Interviewer: The target is a carrier domain-containing protein from Actinomycetes: MTMNGSQQVGTDVTATMIAALAQLLNRDAATIDANSRLFEDLGIDSTGVLELLMQLEAELDVEFDAETLEPNDFETVGALAAYVAKEAAA

The starting antibody Fv, numbered sequentially along each chain, is: VH: QVQLVQSGAEVKKPGASVKVSCKASGYSFLLYIVHWVRQAPGQGLEWMGETDPDGRSATYNEKFKGKATMTRDTSTSTAYMELSSLRSEDTAVYYCTIQFMFKVRPPYWGQGTLVTVSS VL: DIVMTQTPLSLSVTPGQPASISCRSSQSLLDSKGKNYLEWYLQKPGQSPKLLIYKASNRYSGVPDRFSGSGSGTGFTLKISRVEAEDVGVYYCFQSIQSPYTFGGGTKLEIK

The two are predicted to dock like this:
Amino acid sequence: MTMNGSQQVGTDVTATMIAALAQLLNRDAATIDANSRLFEDLGIDSTGVLELLMQLEAELDVEFDAETLEPNDFETVGALAAYVAKEAAA
Amino acid sequence: QVQLVQSGAEVKKPGASVKVSCKASGYSFLLYIVHWVRQAPGQGLEWMGETDPDGRSATYNEKFKGKATMTRDTSTSTAYMELSSLRSEDTAVYYCTIQFMFKVRPPYWGQGTLVTVSS
Amino acid sequence: DIVMTQTPLSLSVTPGQPASISCRSSQSLLDSKGKNYLEWYLQKPGQSPKLLIYKASNRYSGVPDRFSGSGSGTGFTLKISRVEAEDVGVYYCFQSIQSPYTFGGGTKLEIK
């Protein structure tokens, strides 16, 4: 929301990410939420991570700086969405 | 914190093979490039090659093509390097080290595995 | 292959005094974005190498601020402002811009 701008951006990013993951993994979006673990629960691989990030860059019109990514950002859908929202707000 | 534990020291005869393992604990193994580095007794460090995060391909220093085979098992978070047709000059400490795929620098190193090749 | 040349091969330093180690590469380590792909490692006796400096000048987490890196392109320097006993070991520069990645020959630091 504009009064809660980071919250609204984070919500839009999470929804966009879930839709992208559902398509990438050929899986019902209703089975994916912010607590879903990217590797252990969703089974994404490193190629899938790269494809997801590229799609989010295009959809959000941002360029991610690889030096700001950390391994913990990839633990869950929510963690990665928070990273992306932070980068988009910059 | 990421930790790497390598298999124990090996003594081999010329002509044998050895497979060194490197088990990672911590975050998903799929986020890391695994490198192998050799250090012959009293010598410096020498990069041998690396495996992609998925384990689908390896890139070798040309010097070690045909000598080393690098693989990984992502389900057990373990990387492997097999050395074939061992000779006395293959006696060295072999290190695994890993790098987060988005940052080109390997900060985490295994303890090293001494491979001794003697008759 | 990019050849990495370190000087001196060894040095002996009185505790509390500075030390300086040089590394030259046969090709530029500078990428198109102005980043130098040059790392410094310390291998203490009986231990695995440990990362000290990345991208020529950035201290890795937990590395004391008495260590500093400088240089660009083909010439790089590691400085220790005040050498301590725990700094003993072999220092290696390493390039990660072009496969095969290569280390310098090492510089042994001893306490006098």

Designer: Every structure and binding change here is computed by a model, not measured.

Interviewer: Is heavy p.Leu30Met + heavy p.Phe102Trp likely to strengthen binding?

Designer: No, it probably weakens it greatly. In the starting design, our incumbent, heavy Leu30 in CDR-H1 rests on target Phe39. Heavy Phe102 in CDR-H3 sits among the target's hydrophobic Val49, Leu50, Leu53, Leu69 and Phe74. The mutant has no reliable predicted pose. Tryptophan may be too bulky for that pocket, though the mutations' effects can't be separated.

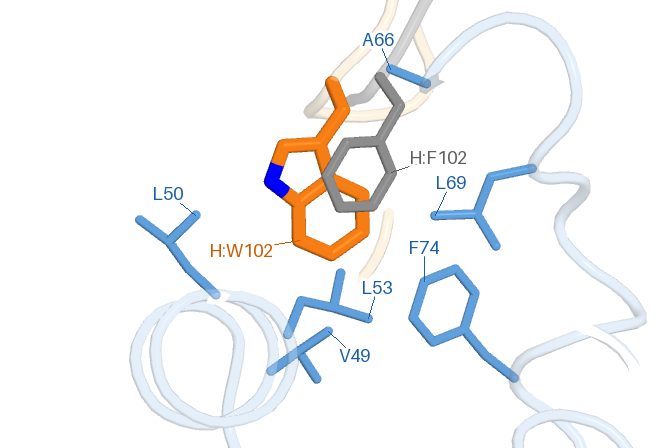
Heavy p.Phe102Trp among target Val49, Leu50, Leu53, Leu69 and Phe74, with the old side chain gray, the new one orange and target residues blue. Throughout, dashed lines are the polar contacts of just the one model drawn; some don't hold up in repeat predictions, and the text doesn't count them.

Interviewer: How does heavy p.Phe102Leu compare with the incumbent?

Designer: It probably underperforms by a wide margin, and the model cannot place it with confidence. Leucine is hydrophobic but smaller and not flat, so I infer that the pocket needs phenylalanine's shape as well as its greasiness.

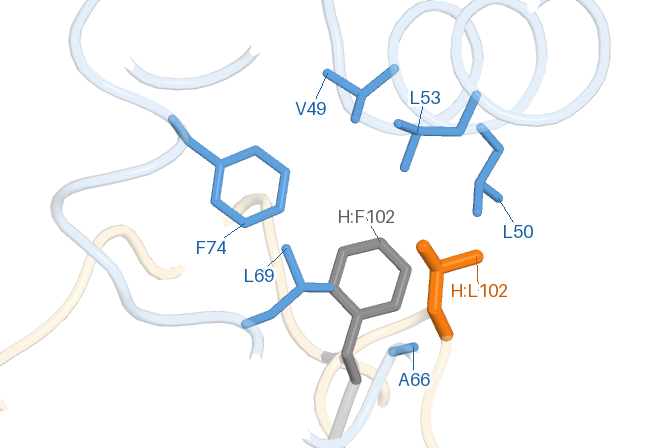
Heavy p.Phe102Leu with target Val49, Leu50, Leu53, Leu69 and Phe74.

Interviewer: Does heavy p.Pro53Ser + light p.Lys55Arg leave binding intact?

Designer: No, it is predicted to impair binding. Heavy position 53 in CDR-H2 trades packing against target Ser46 for a hydrogen bond to it. Light Arg55 in CDR-L2 keeps lysine's salt bridge to target Glu67 and adds packing, while heavy Tyr27 loses its hydrogen bond to target Asn72. Giving up proline's rigidity might cost more than the new contacts return.

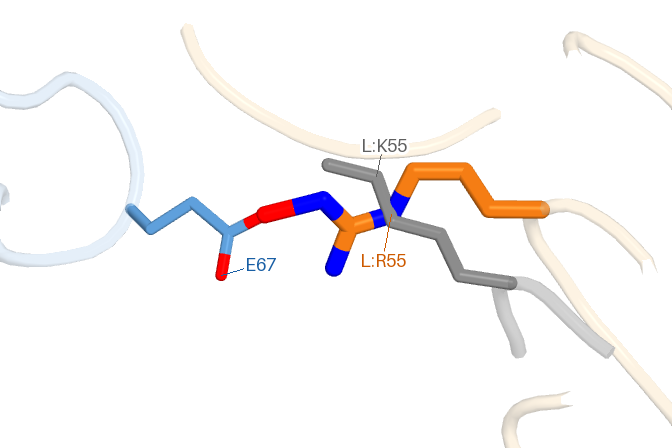
Light p.Lys55Arg beside target Glu67.

Interviewer: Would swapping the incumbent for heavy p.Tyr27Leu + heavy p.Phe100His improve our hit?

Designer: No, the model predicts a major setback, with no dependable pose. In the incumbent, heavy Tyr27 touches target Pro71 and Asn72, and heavy Phe100 in CDR-H3 lies against target Leu69, Glu70, Pro71 and Phe74. Histidine may be too polar for that largely nonpolar patch, but either mutation could be responsible.

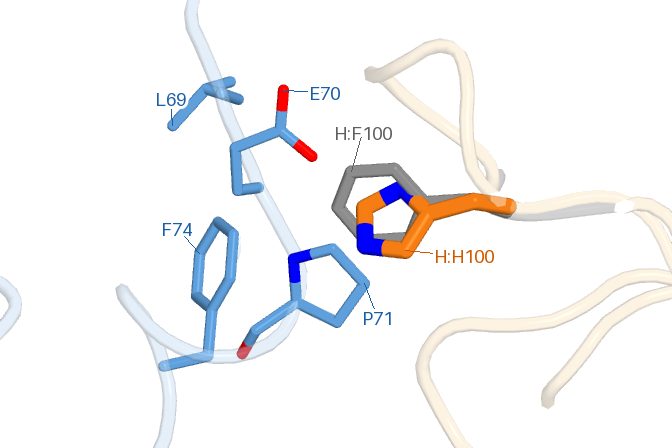
Heavy p.Phe100His, laid onto the incumbent's pose, with target Leu69, Glu70, Pro71 and Phe74.

Interviewer: With heavy p.Tyr32Phe + heavy p.Phe102Tyr, is binding tightened or loosened?

Designer: Loosened sharply, by the look of the prediction, which settles on no clear pose. Heavy Tyr32 only grazes target Pro71 in the incumbent, so I suspect heavy position 102 more. Tyrosine would push a hydroxyl into the hydrophobic pocket, where it may find no partner.

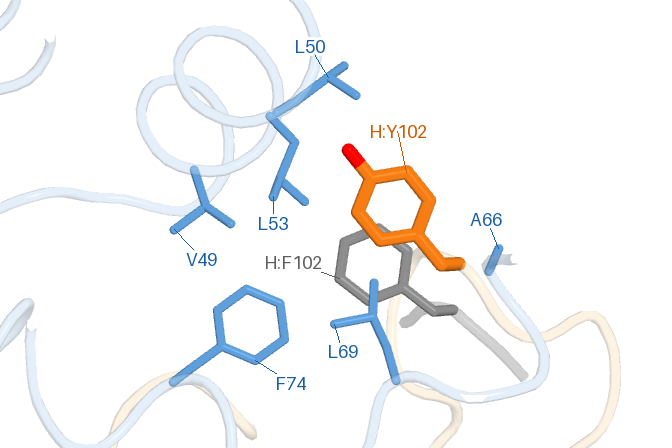
Heavy p.Phe102Tyr with target Val49, Leu50, Leu53, Leu69 and Phe74.

Interviewer: Would heavy p.Tyr27Arg + heavy p.Phe102Ile be a step backward?

Designer: Yes, predicted binding worsens greatly, and the pose is again uncertain. Arginine replaces the ring against target Pro71 and Asn72, while branched isoleucine replaces the ring in the pocket. The earlier mutants make me suspect the latter, though this pair can't show it.

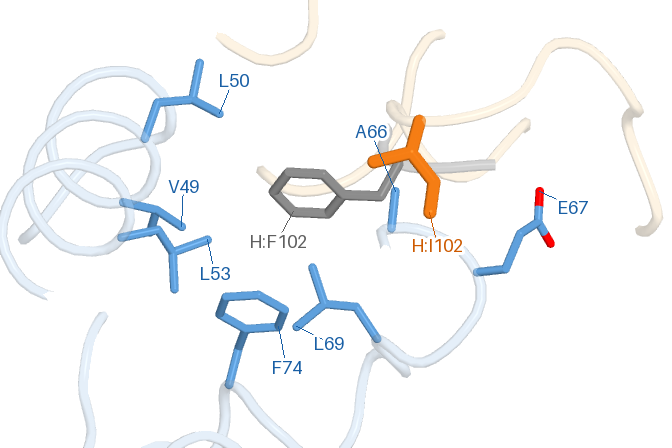
Heavy p.Phe102Ile, laid onto the incumbent's pose, with target Val49, Leu50, Leu53, Leu69 and Phe74.

Interviewer: Is heavy p.Leu31Val + heavy p.Lys103Trp likely to strengthen binding?

Designer: No, it probably weakens it. Heavy Leu31 reaches target Phe39, Pro71 and Phe74, whereas the shorter valine reaches only Phe39. In CDR-H3, tryptophan keeps lysine's hydrogen bond to the target's Leu69 backbone, but exchanges the Glu67 contact and Glu70 salt bridge for packing on Glu70 and Pro71. Losses at either position could matter.

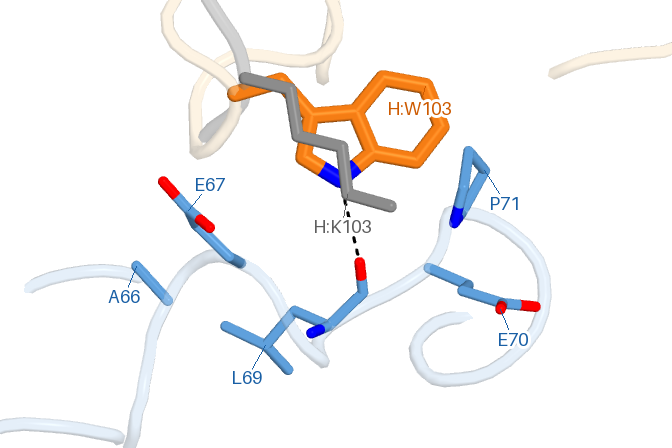
Heavy p.Lys103Trp near target Glu67, Leu69, Glu70 and Pro71.

Interviewer: How does heavy p.Met101Leu measure up against the incumbent?

Designer: It probably falls far short, and no trustworthy pose emerges. Heavy Met101 in CDR-H3 lies against Ser46 and Leu50 on a target helix. Methionine is slender and flexible, so it may fit where a forked leucine cannot.

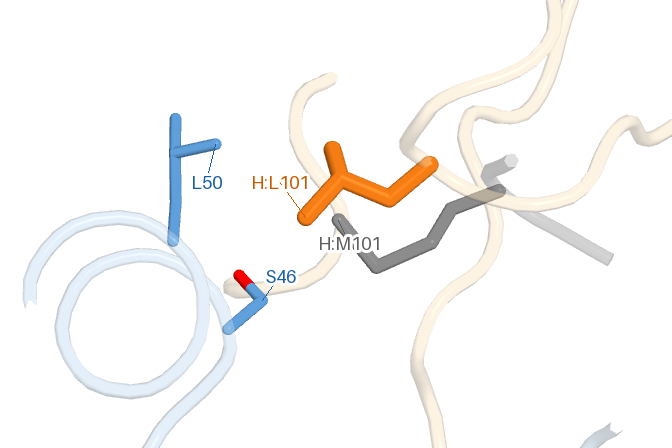
Heavy p.Met101Leu beside target Ser46 and Leu50.

Interviewer: Does heavy p.Leu30Asn + light p.Lys55Arg leave binding intact?

Designer: Yes, essentially untouched in the prediction, so the incumbent stays. Heavy Asn30 still meets target Phe39, and light Arg55 keeps the salt bridge to target Glu67 with added packing. Heavy Asp54 gains contact with target Asp45 and Ser46, while heavy Tyr27 loses its hydrogen bond. Since the arginine appears tolerated here, heavy p.Pro53Ser looks the likelier cause of the earlier pair's decline.

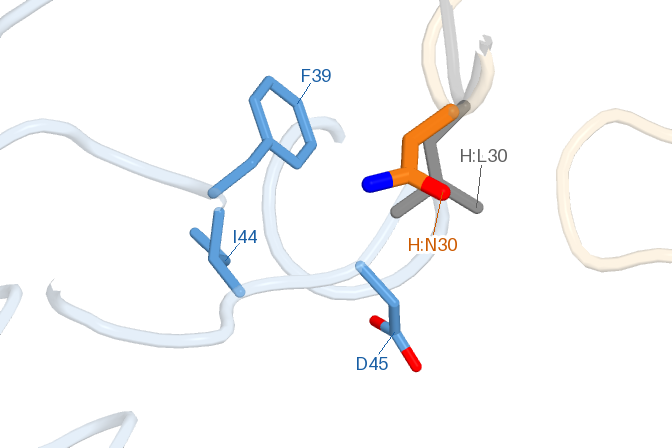
Heavy p.Leu30Asn near target Phe39, Ile44 and Asp45.

Interviewer: Would switching to heavy p.Phe102Ile alone improve our hit?

Designer: No, it is a severe predicted setback, with no convincing pose. This mutation alone is therefore enough to explain the result when it accompanied heavy p.Tyr27Arg. Like leucine, isoleucine presumably cannot fill the space between the target's helices as the flat ring does.

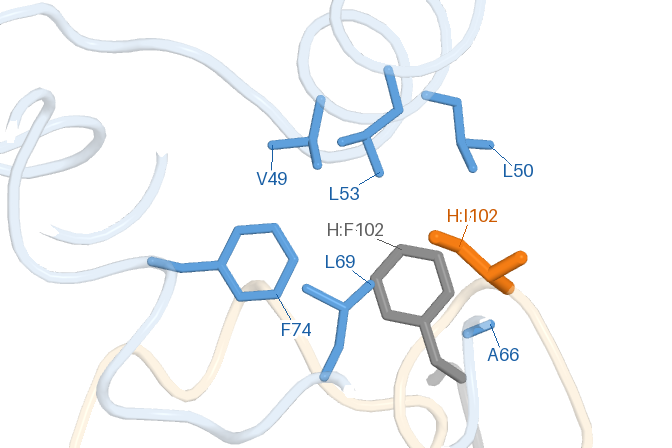
Heavy p.Phe102Ile with target Val49, Leu50, Leu53, Leu69 and Phe74.

Interviewer: Does heavy p.Leu30Phe + heavy p.Leu31Ile tighten or loosen binding?

Designer: It loosens it, going by the model. Heavy Phe30 still touches target Phe39, and heavy Ile31 keeps leucine's partners, target Phe39, Pro71 and Phe74. The contacts don't explain the decline.

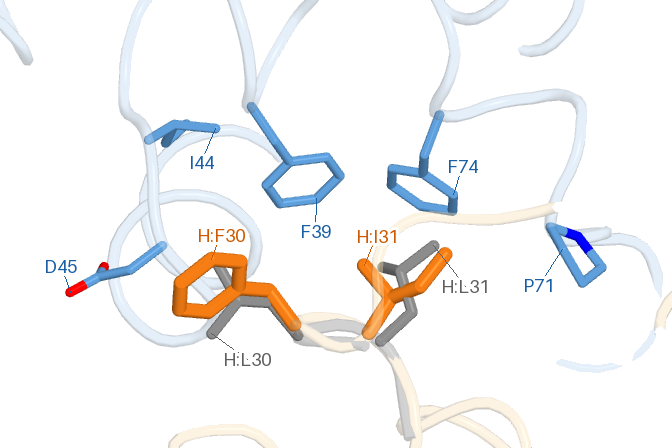
Heavy p.Leu30Phe + heavy p.Leu31Ile with target Phe39, Ile44, Asp45, Pro71 and Phe74.

Interviewer: Would heavy p.Leu30Arg + light p.Lys55Leu be a step backward?

Designer: No, it is a predicted step forward and becomes the incumbent. Heavy Arg30 stays against target Phe39, and light Leu55 packs against target Glu67 in place of the salt bridge. Heavy Asp54 gains contact with target Asp45 and Ser46, while heavy Tyr27 loses its hydrogen bond and heavy Ser28 slips from target Phe39. Arginine may suit this acidic target, and exposed salt bridges often contribute little, but neither mutation can take the credit alone.

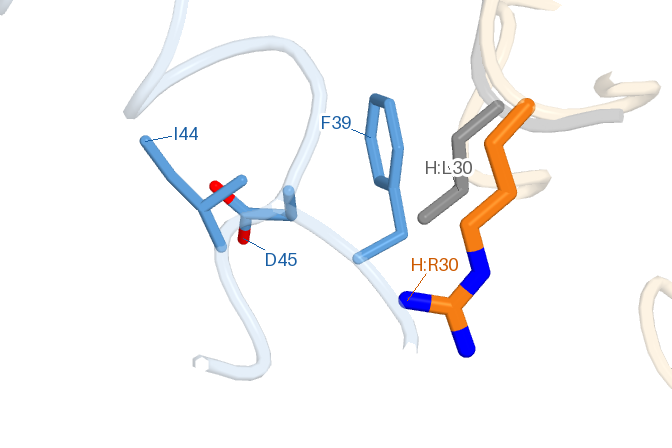
Heavy p.Leu30Arg near target Phe39, Ile44 and Asp45.

Interviewer: Is heavy p.Ser28Asn + heavy p.Lys103His likely to strengthen binding?

Designer: Yes, likely, and both mutations are carried forward. Heavy position 28 goes from brushing target Phe39 to no lasting contact. Heavy His103 gives up the salt bridge to target Glu70 but keeps the packing on Glu67 and the hydrogen bond to Leu69's backbone. Heavy Arg56 also gains a hydrogen bond to target Thr47. The source of the gain is unclear, but that salt bridge seems dispensable.

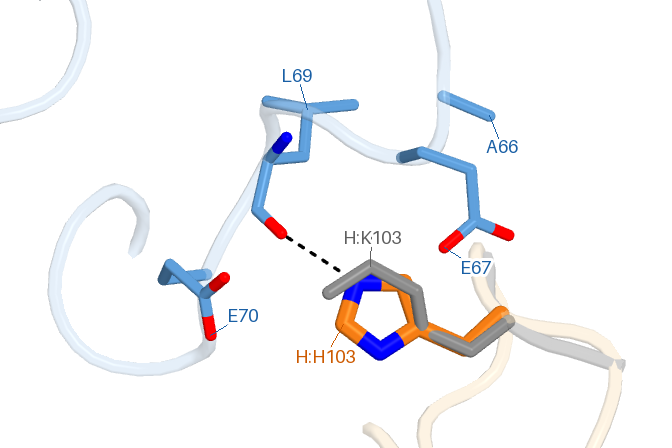
Heavy p.Lys103His near target Ala66, Glu67, Leu69 and Glu70.

Interviewer: How does heavy p.Tyr27Asn compare with this incumbent?

Designer: It probably matches it, and is not kept. By now heavy Tyr27 has no stable contact with the target, and asparagine makes none either, so there is apparently little to lose.

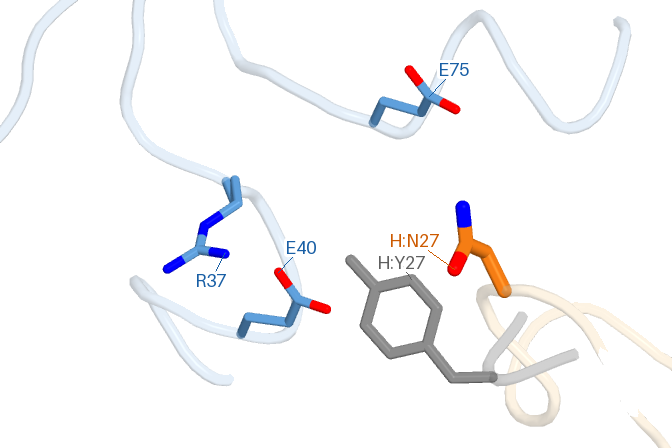
Heavy p.Tyr27Asn with target Arg37, Glu40 and Glu75.

Interviewer: Does heavy p.Phe100Leu + light p.Leu55Val leave binding intact?

Designer: No, it is expected to impair binding badly. Heavy Leu100 keeps target Glu70 and Pro71 but loses Leu69 and Phe74, and light Val55 no longer holds target Glu67. That glutamate gains a hydrogen bond from heavy Val104's backbone and a salt bridge from light Lys35, while heavy Arg56 loses its bond to target Thr47. The new polar contacts seemingly cannot make up for the lost packing.

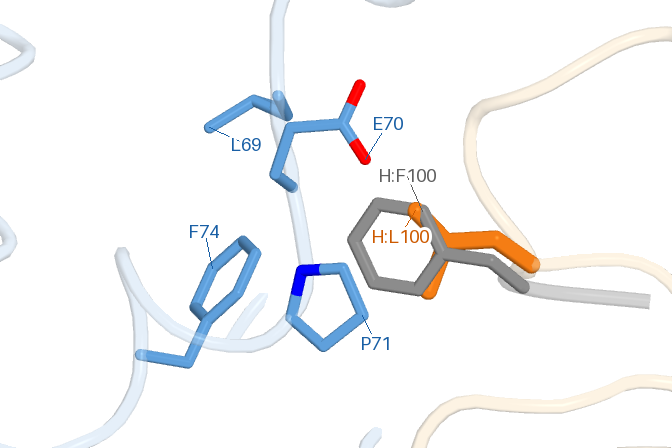
Heavy p.Phe100Leu with target Leu69, Glu70, Pro71 and Phe74.

Interviewer: Would replacing the incumbent with heavy p.Phe100Asp improve our hit?

Designer: No, the model sees a large setback and finds no credible pose. Aspartate removes the ring from target Leu69, Pro71 and Phe74 and would put a negative charge near target Glu70. Together with the histidine and leucine mutants, this suggests the patch favors a large nonpolar ring.

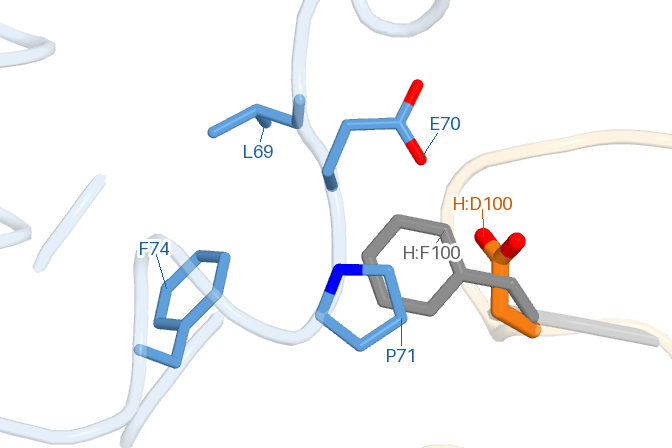
Heavy p.Phe100Asp with target Leu69, Glu70, Pro71 and Phe74.

Interviewer: With heavy p.Pro106Ile, is binding tightened or loosened?

Designer: Tightened, by the look of the model, making this the new incumbent. Neither residue at this CDR-H3 position steadily touches the target. Heavy Val104's backbone gains a hydrogen bond to target Glu67, while heavy Arg56 loses its bond to target Thr47. Removing proline may let the loop settle more favorably.

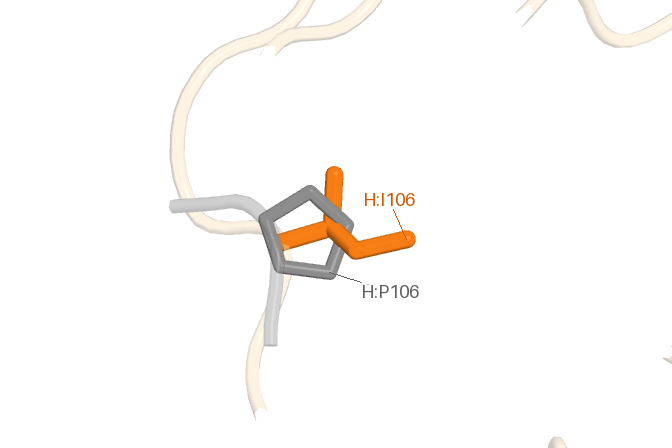
Heavy p.Pro106Ile, with no target residue close enough to be drawn.

Interviewer: Would heavy p.Leu31Trp be a step backward?

Designer: No, in the prediction it is more like standing still, so leucine stays. Tryptophan keeps target Phe74 but trades Phe39 and Pro71 for Asp45, Ser46 and Val49, while heavy Tyr32 now leans on target Pro71. The gains and losses appear to cancel.

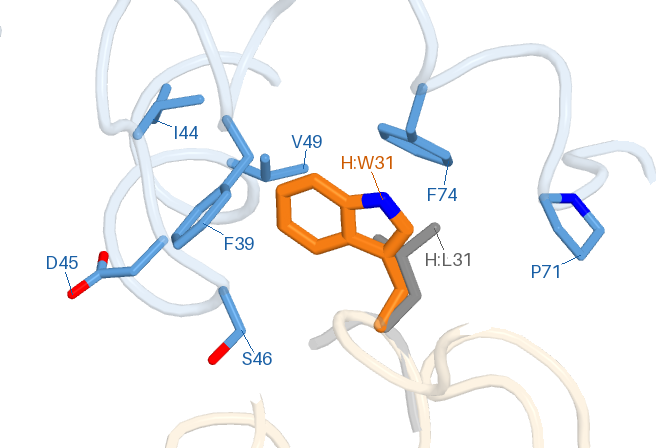
Heavy p.Leu31Trp with target Phe39, Asp45, Ser46, Val49, Pro71 and Phe74.

Interviewer: Which design comes out best overall?

Designer: The one with heavy p.Ser28Asn + heavy p.Leu30Arg + heavy p.Lys103His + heavy p.Pro106Ile + light p.Lys55Leu. It is predicted to bind far better than the start, with a confidently modelled interface.

Its sequence is: VH: QVQLVQSGAEVKKPGASVKVSCKASGYNFRLYIVHWVRQAPGQGLEWMGETDPDGRSATYNEKFKGKATMTRDTSTSTAYMELSSLRSEDTAVYYCTIQFMFHVRIPYWGQGTLVTVSS VL: DIVMTQTPLSLSVTPGQPASISCRSSQSLLDSKGKNYLEWYLQKPGQSPKLLIYLASNRYSGVPDRFSGSGSGTGFTLKISRVEAEDVGVYYCFQSIQSPYTFGGGTKLEIK

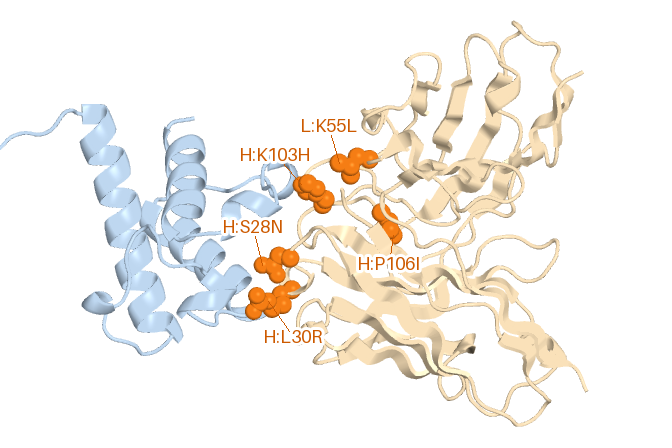
The final complex, with the target pale blue, the binder pale orange and side chains that differ from the start as orange spheres.

Interviewer: What does this target want from a binder?

Designer: The predictions favor a closely fitted hydrophobic core from CDR-H3: heavy Phe102 among target Val49, Leu50, Leu53, Ala66, Leu69 and Phe74, heavy Phe100 across target Leu69 to Pro71 and Phe74, and slender heavy Met101 on target Ser46 and Leu50. Alongside, heavy position 31 seems to need leucine's reach or more, and heavy Pro53 is best kept against target Ser46.

Around that core they favor polar partners for an acidic rim. Heavy Arg56 pairs with target Asp45, heavy Arg105 with target Glu67, light Lys33 with target Glu63, and light Lys35 with target Asp65. Heavy Asp54 hydrogen-bonds to target Ser46 and Thr47, and heavy His103 to the target's Leu69 backbone.

The predicted gains come at the edges, with arginine at heavy 30, asparagine at heavy 28, histidine at heavy 103, isoleucine at heavy 106 and leucine at light 55, so not every salt bridge needs preserving. What the predictions warn against is changing the size, shape or polarity of heavy positions 100 to 102, even by substitutions that look conservative.